Designing a minibinder against a bacterial PAC domain-containing protein

Target sequence: MDILSSVMSMKLDLYGQMDTQDPDTGAIKKEWNYIDTIYCSAKGLISNTISARSSDRQLLDNRYKNEQFIQIRTIEKLNMRHKIKNLRNKENKYIWTELDYPTETPTVFEIVGVTPITDPFGTIIGYNSTAKRSENQEIGI

Starting binder sequence: QSPIDIAKDMYKEFKKSGDKELKEILLKFVRGLLLKLEFDNEDNPDDPEYQKQLRMLDEMYYEVKNQ

Computed backbone of the complex, before any changes:
């Protein structure tokens, strides 16, 4: 049983980058591998007063990327070699998506900052990660 | 049943049993709840109900961790 599902509202798929050596050339190449699905809480970092209530917003999502940064709270420590995908709520509905008409796909984020969260006694209880929209939306480069 | 009520019930059971497996479950649950509460109340950190819940959970975490 996953006790965190009762207190954390969202979950994400965590990907890590691994160095592999091409046996033919000796060159180092980087591959993204699924690591785990973890529970989290996430919300947009940018205090943008643009309301999401306009019908035009759906057509302009890719052009109004003031939501390029999000905050993610986890018990697990993430690092800047991680990407995340499939950020979703308890109903498994994706929260941030990319529209490439007619297809809508979950946004891939890169971790750009990690800050510990402490209790009043200095004990680390979790982490706040700042993530930005990845320039490369395809994992498995 | 609210996540705070769940934490209180687990805390009462831990105080009775001293079960080390329950200790670890309770610590993880309280950490998750603290993270969620801080995230949800980030824009109104002075809310008195939030502050009451935060103090109670912080005290619970400290007491359980040190047993």
């Amino acid at each position: 049983m996953d006790i965190l599902s009762s207190v954390m509202s969202m979950k994400l798929d965590l990907y890590g980058q691994m160095d592999t050596q091409d046996p033919d050339t000796g060159a180092i190449k980087k591959e993204w591998n699924y690591i785990d699905t973890i529970y989290c809480s996430a919300k947009g970092l940018i205090s943008n007063t643009i309301s999401a209530r306009s019908s035009d917003r759906q057509l302009l999502d890719n052009r109004y990327k003031n939501e390029q940064f999000i905050q993610i709270r986890t018990i697990e420590k993430l690092n800047m070699r991680h990407k995340i995908k499939n950020l979703r709520n308890k109903e498994n509905k994706y929260i941030w998506t990319e529209l490439d008409y007619p297809t809508e796909t979950p946004t891939v984020f890169e971790i750009v900052g990690v800050t510990p969260i402490t209790d009043p006694f200095g004990t680390i209880i979790g982490y706040n990660s700042t993530a930005k929209r990845s320039e490369n939306q395809e994992i498995g480069i | 049943q609210s996540p705070i009520d769940i934490a209180k019930d687990m805390y009462k059971e831990f105080k009775k049993s001293g079960d080390k497996e329950l200790k670890e479950i309770l610590l993880k649950f309280v950490r998750g709840l603290l993270l969620k509460l801080e995230f949800d109340n980030e824009d109104n950190p002075d809310d008195p109900e939030y502050q009451k819940q935060l103090r109670m959970l912080d005290e619970m975490y400290y007491e359980v961790k040190n047993q």

Every structure and outcome here is a computed prediction; no binding was measured.

1. Should we expect K28→R, in the binder's second helix, to leave binding intact or change it? The prediction is a change for the better. K28 rests against the target's I3 and L4, whereas R28 keeps L4 and forms salt bridges with the target's D2 and E76. Arginine's longer reach and broad charged tip probably let it engage both acids. This candidate becomes the baseline, the best design so far, on which further mutations are made.

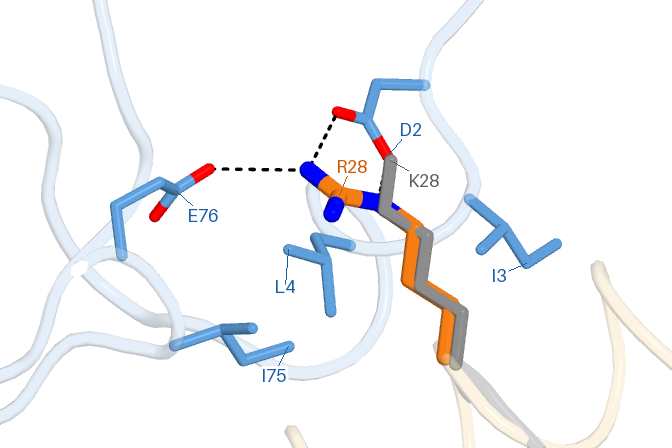
K28→R near the target's D2, L4 and E76, with the old side chain gray, the new one orange and target residues blue. Dashes in these pictures mark polar contacts in a single prediction; the text goes by what most predictions agree on, which may be fewer bonds.

2. Does the candidate with I25→F and R28→E bind more tightly than the baseline? No, it is predicted to bind far less tightly, with no reliable placement on the target. The binder's I25 normally lies against the target's I3. Phenylalanine may crowd that spot, and glutamate at 28 would face the target's acidic D2 and E76. Either could be responsible, and neither is kept.

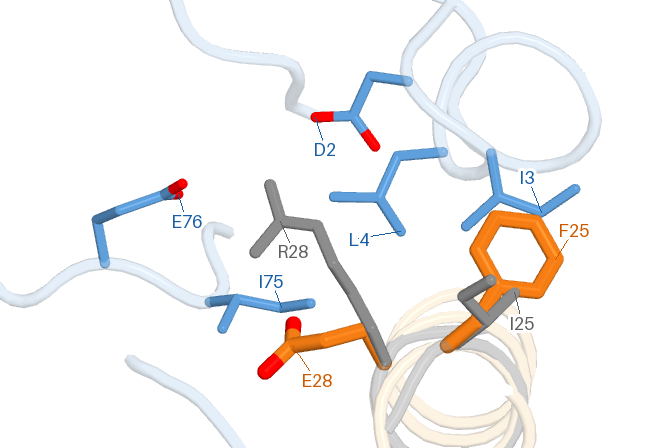
I25→F and R28→E overlaid on the baseline pose, near the target's D2, I3, L4 and E76.

3. Does K65→R, in the third helix, improve the fit to the target? Yes, predicted binding improves. Lysine simply leans on the target's T123, while arginine keeps that contact and adds a hydrogen bond to it. That extra bond is the likely source of the gain, and R65 joins the baseline.

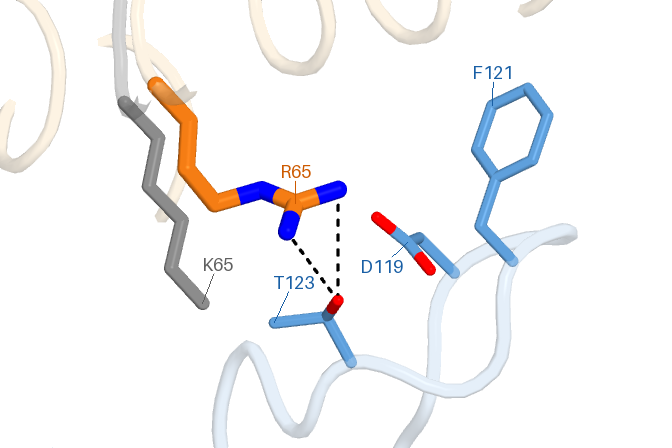
K65→R beside the target's D119, F121 and T123.

4. Is K12→R, in the first helix, likely to make the binder stickier? No, predicted binding is about the same. Neither side chain makes a lasting contact with the target, so arginine seems to have no partner to exploit here. The baseline keeps K12.

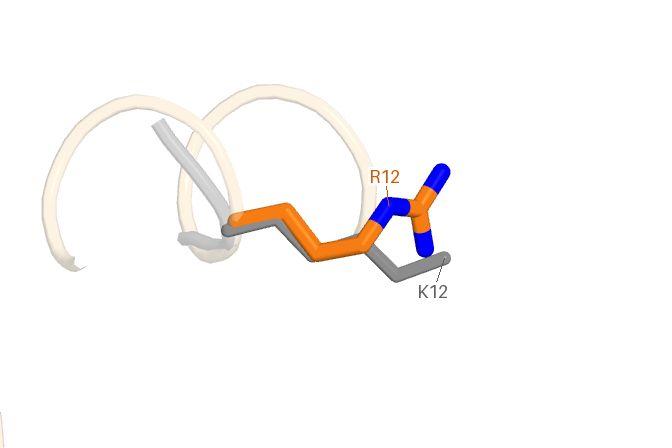
K12→R, with no target residue near enough to be drawn.

5. Do I6→M and Y61→H together make a better or a worse binder? A better one, by prediction. In the first helix, M6 grazes the target's S6, where isoleucine had no stable contact. In the third, Y61's packing against the target's I125 gives way to light touches from histidine on D119, T123 and I125. Elsewhere, the binder's P3 gains the target's V7, its R31 loses a hydrogen bond to the I125 backbone, and its D58 comes near the like-charged target D119. These mixed changes do not clearly explain the gain. Both mutations are carried forward.

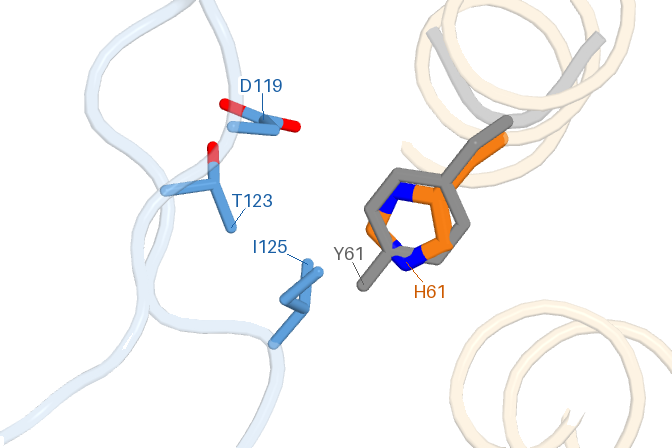
Y61→H among the target's D119, T123 and I125.

6. Do P3→R and L35→M undermine what the baseline does well, or build on it? They are predicted to undermine it severely, leaving no dependable bound arrangement. The binder's P3 sits against the target's V7, while L35, in the second helix, nestles among the target's T74, I75, I117, I125 and G126. Flexible methionine may fill that hydrophobic site less well than branched leucine, but the arginine could equally be at fault. Both are dropped.

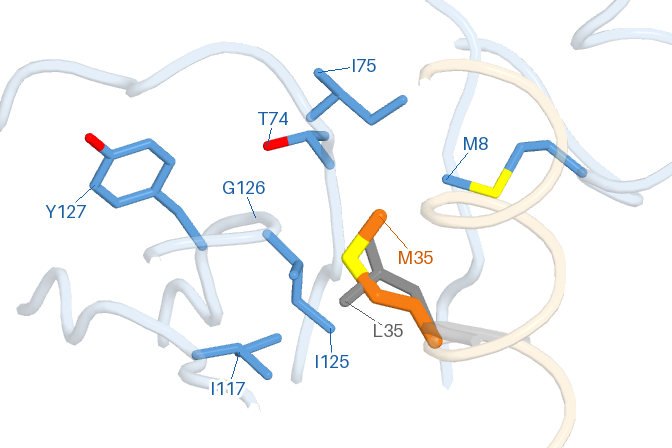
L35→M amid the target's T74, I75, I117, I125 and G126.

7. Should we expect R28→W and D58→G to preserve binding or alter it? They are predicted to make it much worse. W28 lies against the target's L4 and I75 but cannot form arginine's salt bridges. G58, in the third helix, gives up the target's P120 and only brushes D119 and F121. The binder gains contacts through R31, L54 and E59, yet Y62 and R65 lose their packing on the target's F121 and T123. Lost charge pairing and a helix loosened by glycine are both plausible causes. The baseline stands.

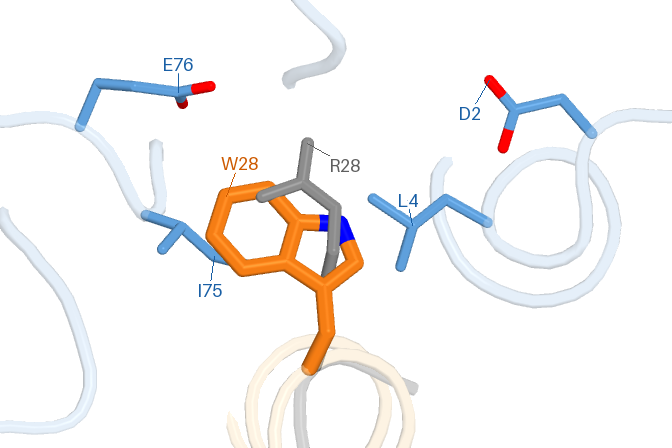
R28→W near the target's D2, L4, I75 and E76.

8. Does the D58→E candidate bind more tightly than the baseline? No, it is expected to bind about as tightly. Glutamate keeps the contact with the target's P120 and no longer sits close to the target's negative D119. Relieving that apparent repulsion brings no clear benefit, which suggests it costs little. D58 stays.

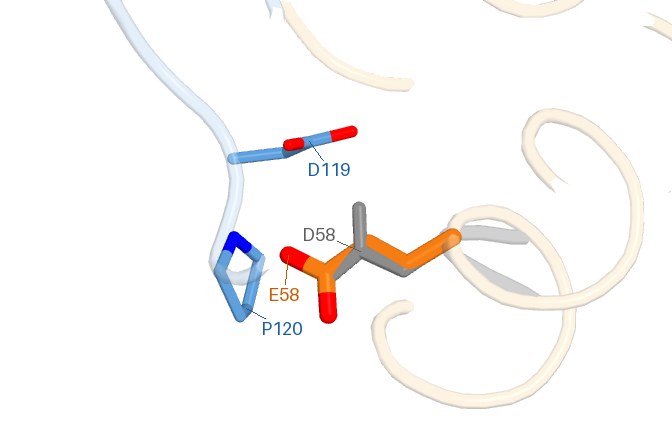
D58→E beside the target's D119 and P120.

9. Does K36→I, in the second helix, improve complementarity with the target? No, modelled binding is essentially unchanged. Both residues touch the target's V7, so lysine's hydrocarbon stem apparently serves as well as isoleucine. The binder's H61 gains a hydrogen bond to the target's D119 and its D58 moves clear of that acid, while its P3 loses V7. The mutation is not adopted.

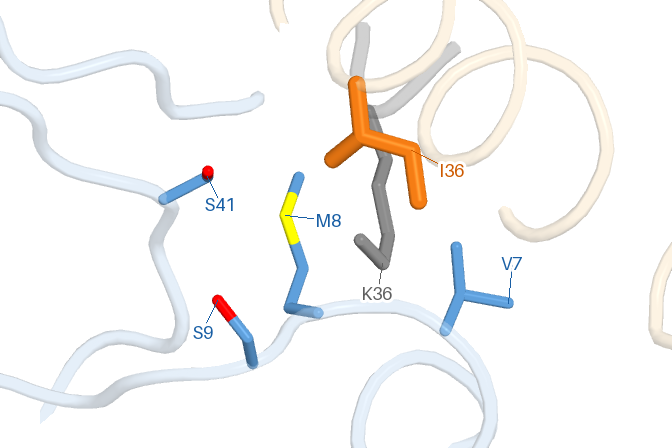
K36→I near the target's V7, M8, S9 and S41.

10. Is R31→F, in the second helix, likely to make the binder stickier? No, it is predicted to be far less sticky, and no convincing complex emerges. R31 lies against the target's I75 and I125, hydrophobic partners that might seem to invite phenylalanine. A rigid ring, however, may not fit where a slender, flexible chain does, and arginine's charge may matter too. R31 is retained.

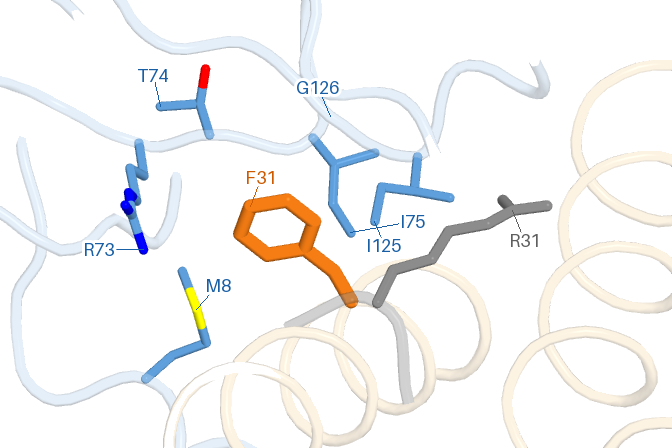
R31→F near the target's T74, I75, I125 and G126.

11. Do L35→E and E42→D give a better or a worse binder? A much worse one, according to the prediction, with no trustworthy binding position. Glutamate at 35 would bury a charge among the target's I75, I117 and I125, which is usually costly. In the loop after the binder's second helix, the shorter aspartate may struggle to keep E42's salt bridge to the target's K43. Their effects cannot be separated, and both are discarded.

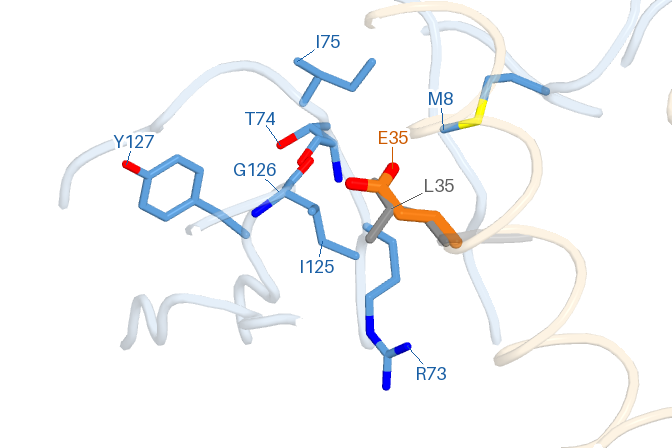
L35→E overlaid on the baseline pose, among the target's T74, I75, I125 and G126.

12. Do R28→G and F39→L undermine the baseline or build on it? They undermine predicted binding badly, and the binder finds no well-defined position. Glycine removes the side chain that pairs with the target's D2 and E76. F39, late in the second helix, covers the target's S41, A42, K43, Q71 and R73 and makes a backbone hydrogen bond to K43; leucine may be too short to span that patch. With two contact sites altered, the blame is unclear. Neither mutation is kept.

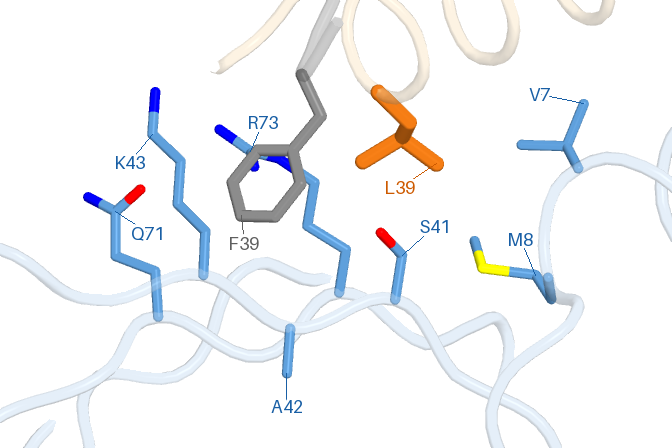
F39→L facing the target's S41, A42, K43, Q71 and R73.

13. Should we expect E42→K to leave binding intact or change it? The prediction is a large change for the worse, with no credible docked structure. The binder's E42 forms a salt bridge with the target's K43, and lysine would replace that attraction with repulsion. Since this mutation comes alone, it is good evidence that the loop position matters, probably through its charge. E42 remains.

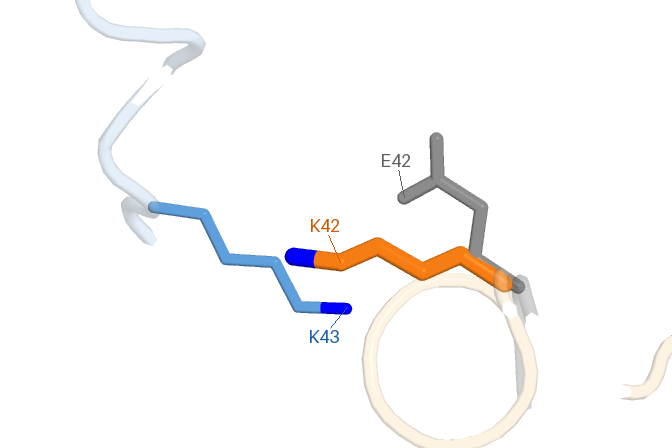
E42→K overlaid on the baseline pose, next to the target's K43.

14. Does the candidate with R31→N and D58→F bind more tightly than the baseline? No, far less tightly in the prediction. N31 still touches the target's I75 and I125, F58 lies against its D119 and P120, and the binder's R65 gains a salt bridge to D119. These contacts do not explain the drop. Asparagine's poor fit to helices or a ring pressed against an acid might contribute. The baseline is unchanged.

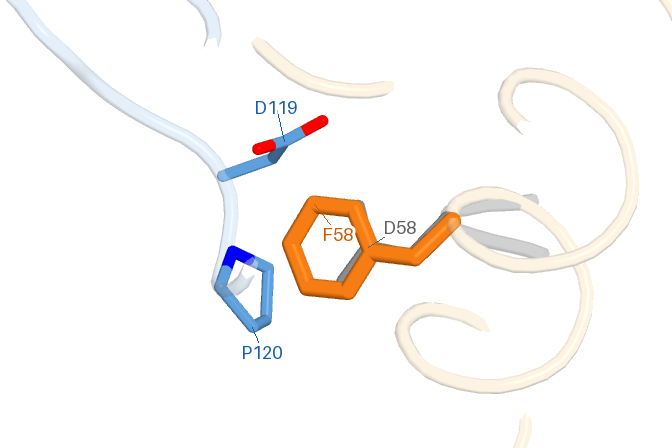
D58→F beside the target's D119 and P120.

15. Does R28→Q improve the fit to the target? No, predicted binding worsens. Neutral glutamine loses the salt bridges to the target's D2 and E76 and only skims L4 and I75, while the binder's P3 loses the target's V7. Together with the earlier gain from lysine to arginine, this suggests that position 28 needs a positive charge able to reach both acids. R28 stays.

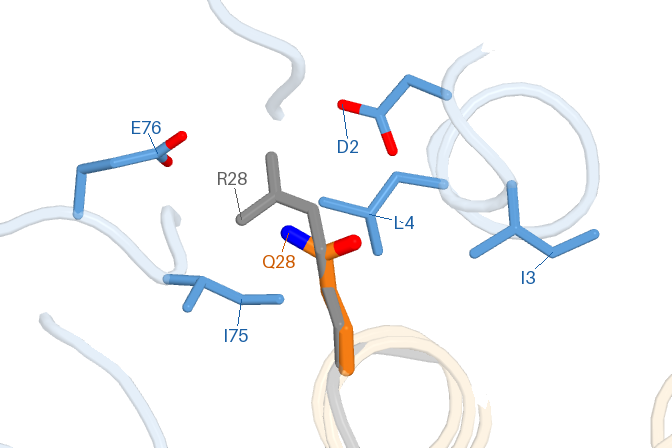
R28→Q near the target's D2, L4, I75 and E76.

16. Are L33→F and E38→S, both in the second helix, likely to make the binder stickier? Yes, it is predicted to be stickier. F33 keeps leucine's contact with the target's V7 and offers a larger hydrophobic face. E38 only grazes the target's R73 and I117, whereas the small S38 forms a hydrogen bond with R73. The binder's D58 also ceases to sit near the target's D119. Either mutation could supply the gain, and both enter the baseline.

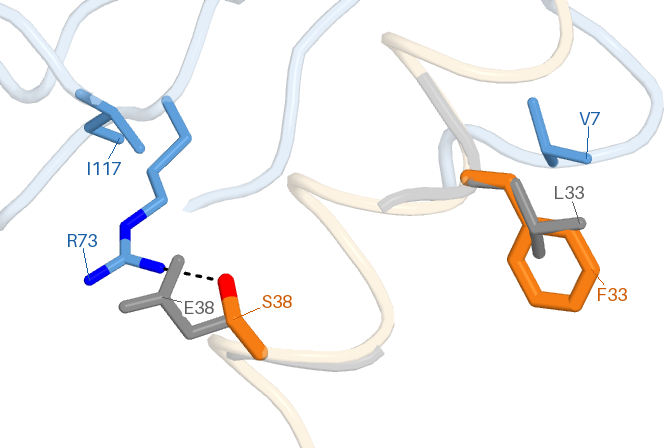
L33→F and E38→S with the target's V7, R73 and I117.

17. Do F39→M and D58→N make a better or a worse binder? A better one, as modelled. Methionine covers the same target residues as phenylalanine, S41, A42, K43, Q71 and R73, though the backbone hydrogen bond to K43 is gone. N58 keeps the target's P120 and removes a negative charge from the region of D119. A more adaptable fit at 39 or neutrality at 58 may help, but the contacts alone do not account for the improvement. Both are carried forward.

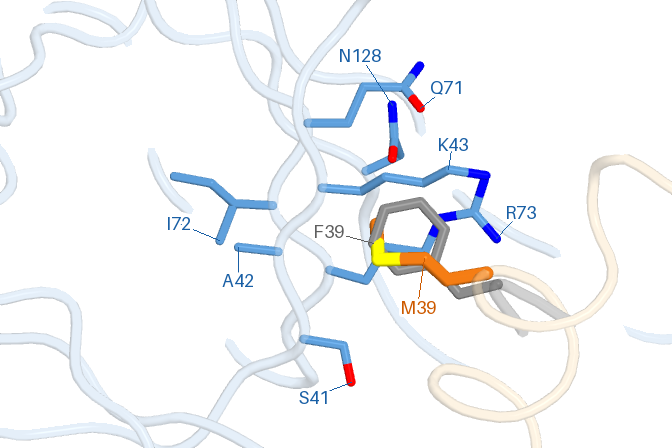
F39→M against the target's S41, A42, K43, Q71 and R73.

18. Do M6→I and Y62→P undermine the baseline or build on it? They undermine predicted binding. The binder's residue 6 switches from the target's S6 to I3, and P62 still meets the target's F121, as tyrosine does. The binder's M10, R28 and L35 gain contacts, but I25 and R28 lose the target's I3, and R28 loses its salt bridge to D2. Proline may distort the third helix, or the change at 6 may shift the binder. Neither is adopted.

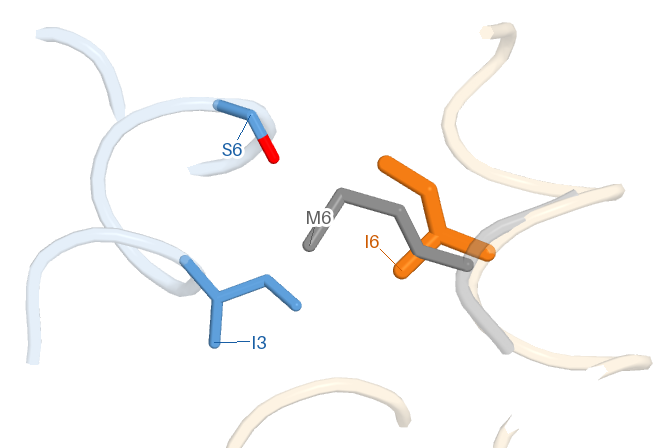
M6→I near the target's I3 and S6.

19. Should we expect R31→L and M39→A to preserve binding or alter it? They are predicted to make it far worse. L31 keeps the target's I75 and I125, but A39 reaches only R73 of the patch methionine covers. The binder's R28 also loses the target's D2 and I3, and new contacts from M6, M10 and N58 do not appear to compensate. The uncovered patch is a plausible cause, though replacing R31 may also hurt. Both are left out.

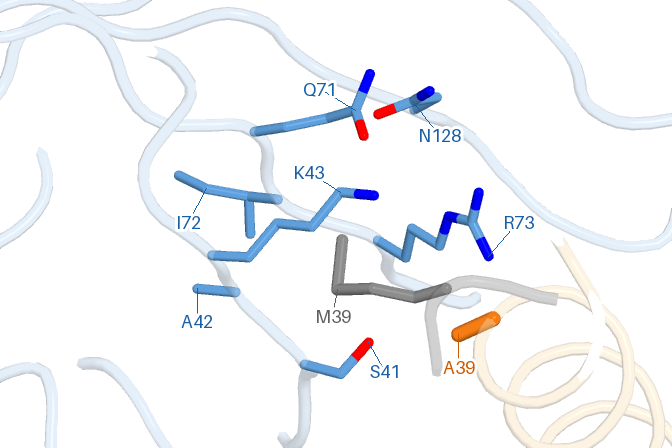
M39→A facing the target's S41, A42, K43, Q71 and R73.

The best design overall is candidate 17, which carries I6→M, K28→R, L33→F, E38→S, F39→M, D58→N, Y61→H and K65→R. It is predicted to bind far better than the starting design, and its interface is modelled with confidence.

Final binder sequence: QSPIDMAKDMYKEFKKSGDKELKEILLRFVRGFLLKLSMDNEDNPDDPEYQKQLRMLNEMHYEVRNQ

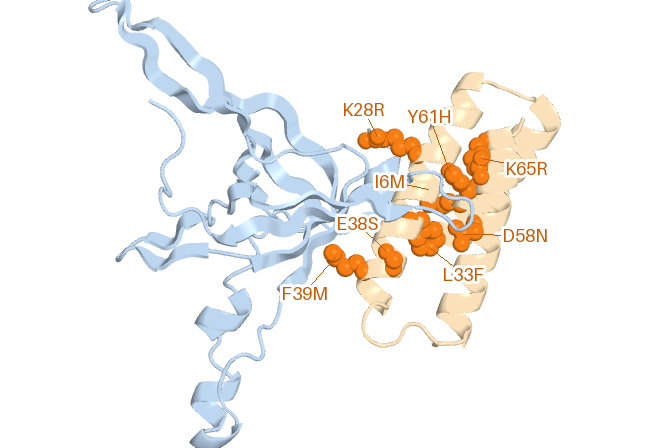
The final complex, with the target pale blue, the binder pale orange and side chains that differ from the start shown as orange spheres.

The predictions favor a binder whose second helix carries most of the interface, with hydrophobic side chains in the middle and complementary charges on either side. On one side, arginine at binder position 28 pairs with the target's D2 and E76. On the other, the acidic loop residues E42 and D43 pair with the target's K43. Between them, the binder's L35 sits among the target's I75, I117 and I125, supported by R31 and L34, while a large nonpolar residue at 39, methionine or phenylalanine, spans the target strands around K43 and R73. The binder's I25, F29 and F33 cover the target's helical I3 and V7, and S38 offers a hydrogen bond to its R73.

Along the third helix, the predictions favor arginine at 65, which in the final design bonds to the target's T123 and D119. The binder's Y62 and N58 rest against the target's F121 and P120. The choices at binder positions 6, 33, 38, 39, 58 and 61 improve the predictions only as members of pairs, so their individual value is uncertain.

The clearest things to avoid are losing the positive charge at binder position 28, reversing the charge at 42 and placing phenylalanine at 31. Paired mutations also caution against replacing L35, shortening residue 39, and putting glycine or proline into the third helix. The substitutions tried at 12 and 36 make little predicted difference.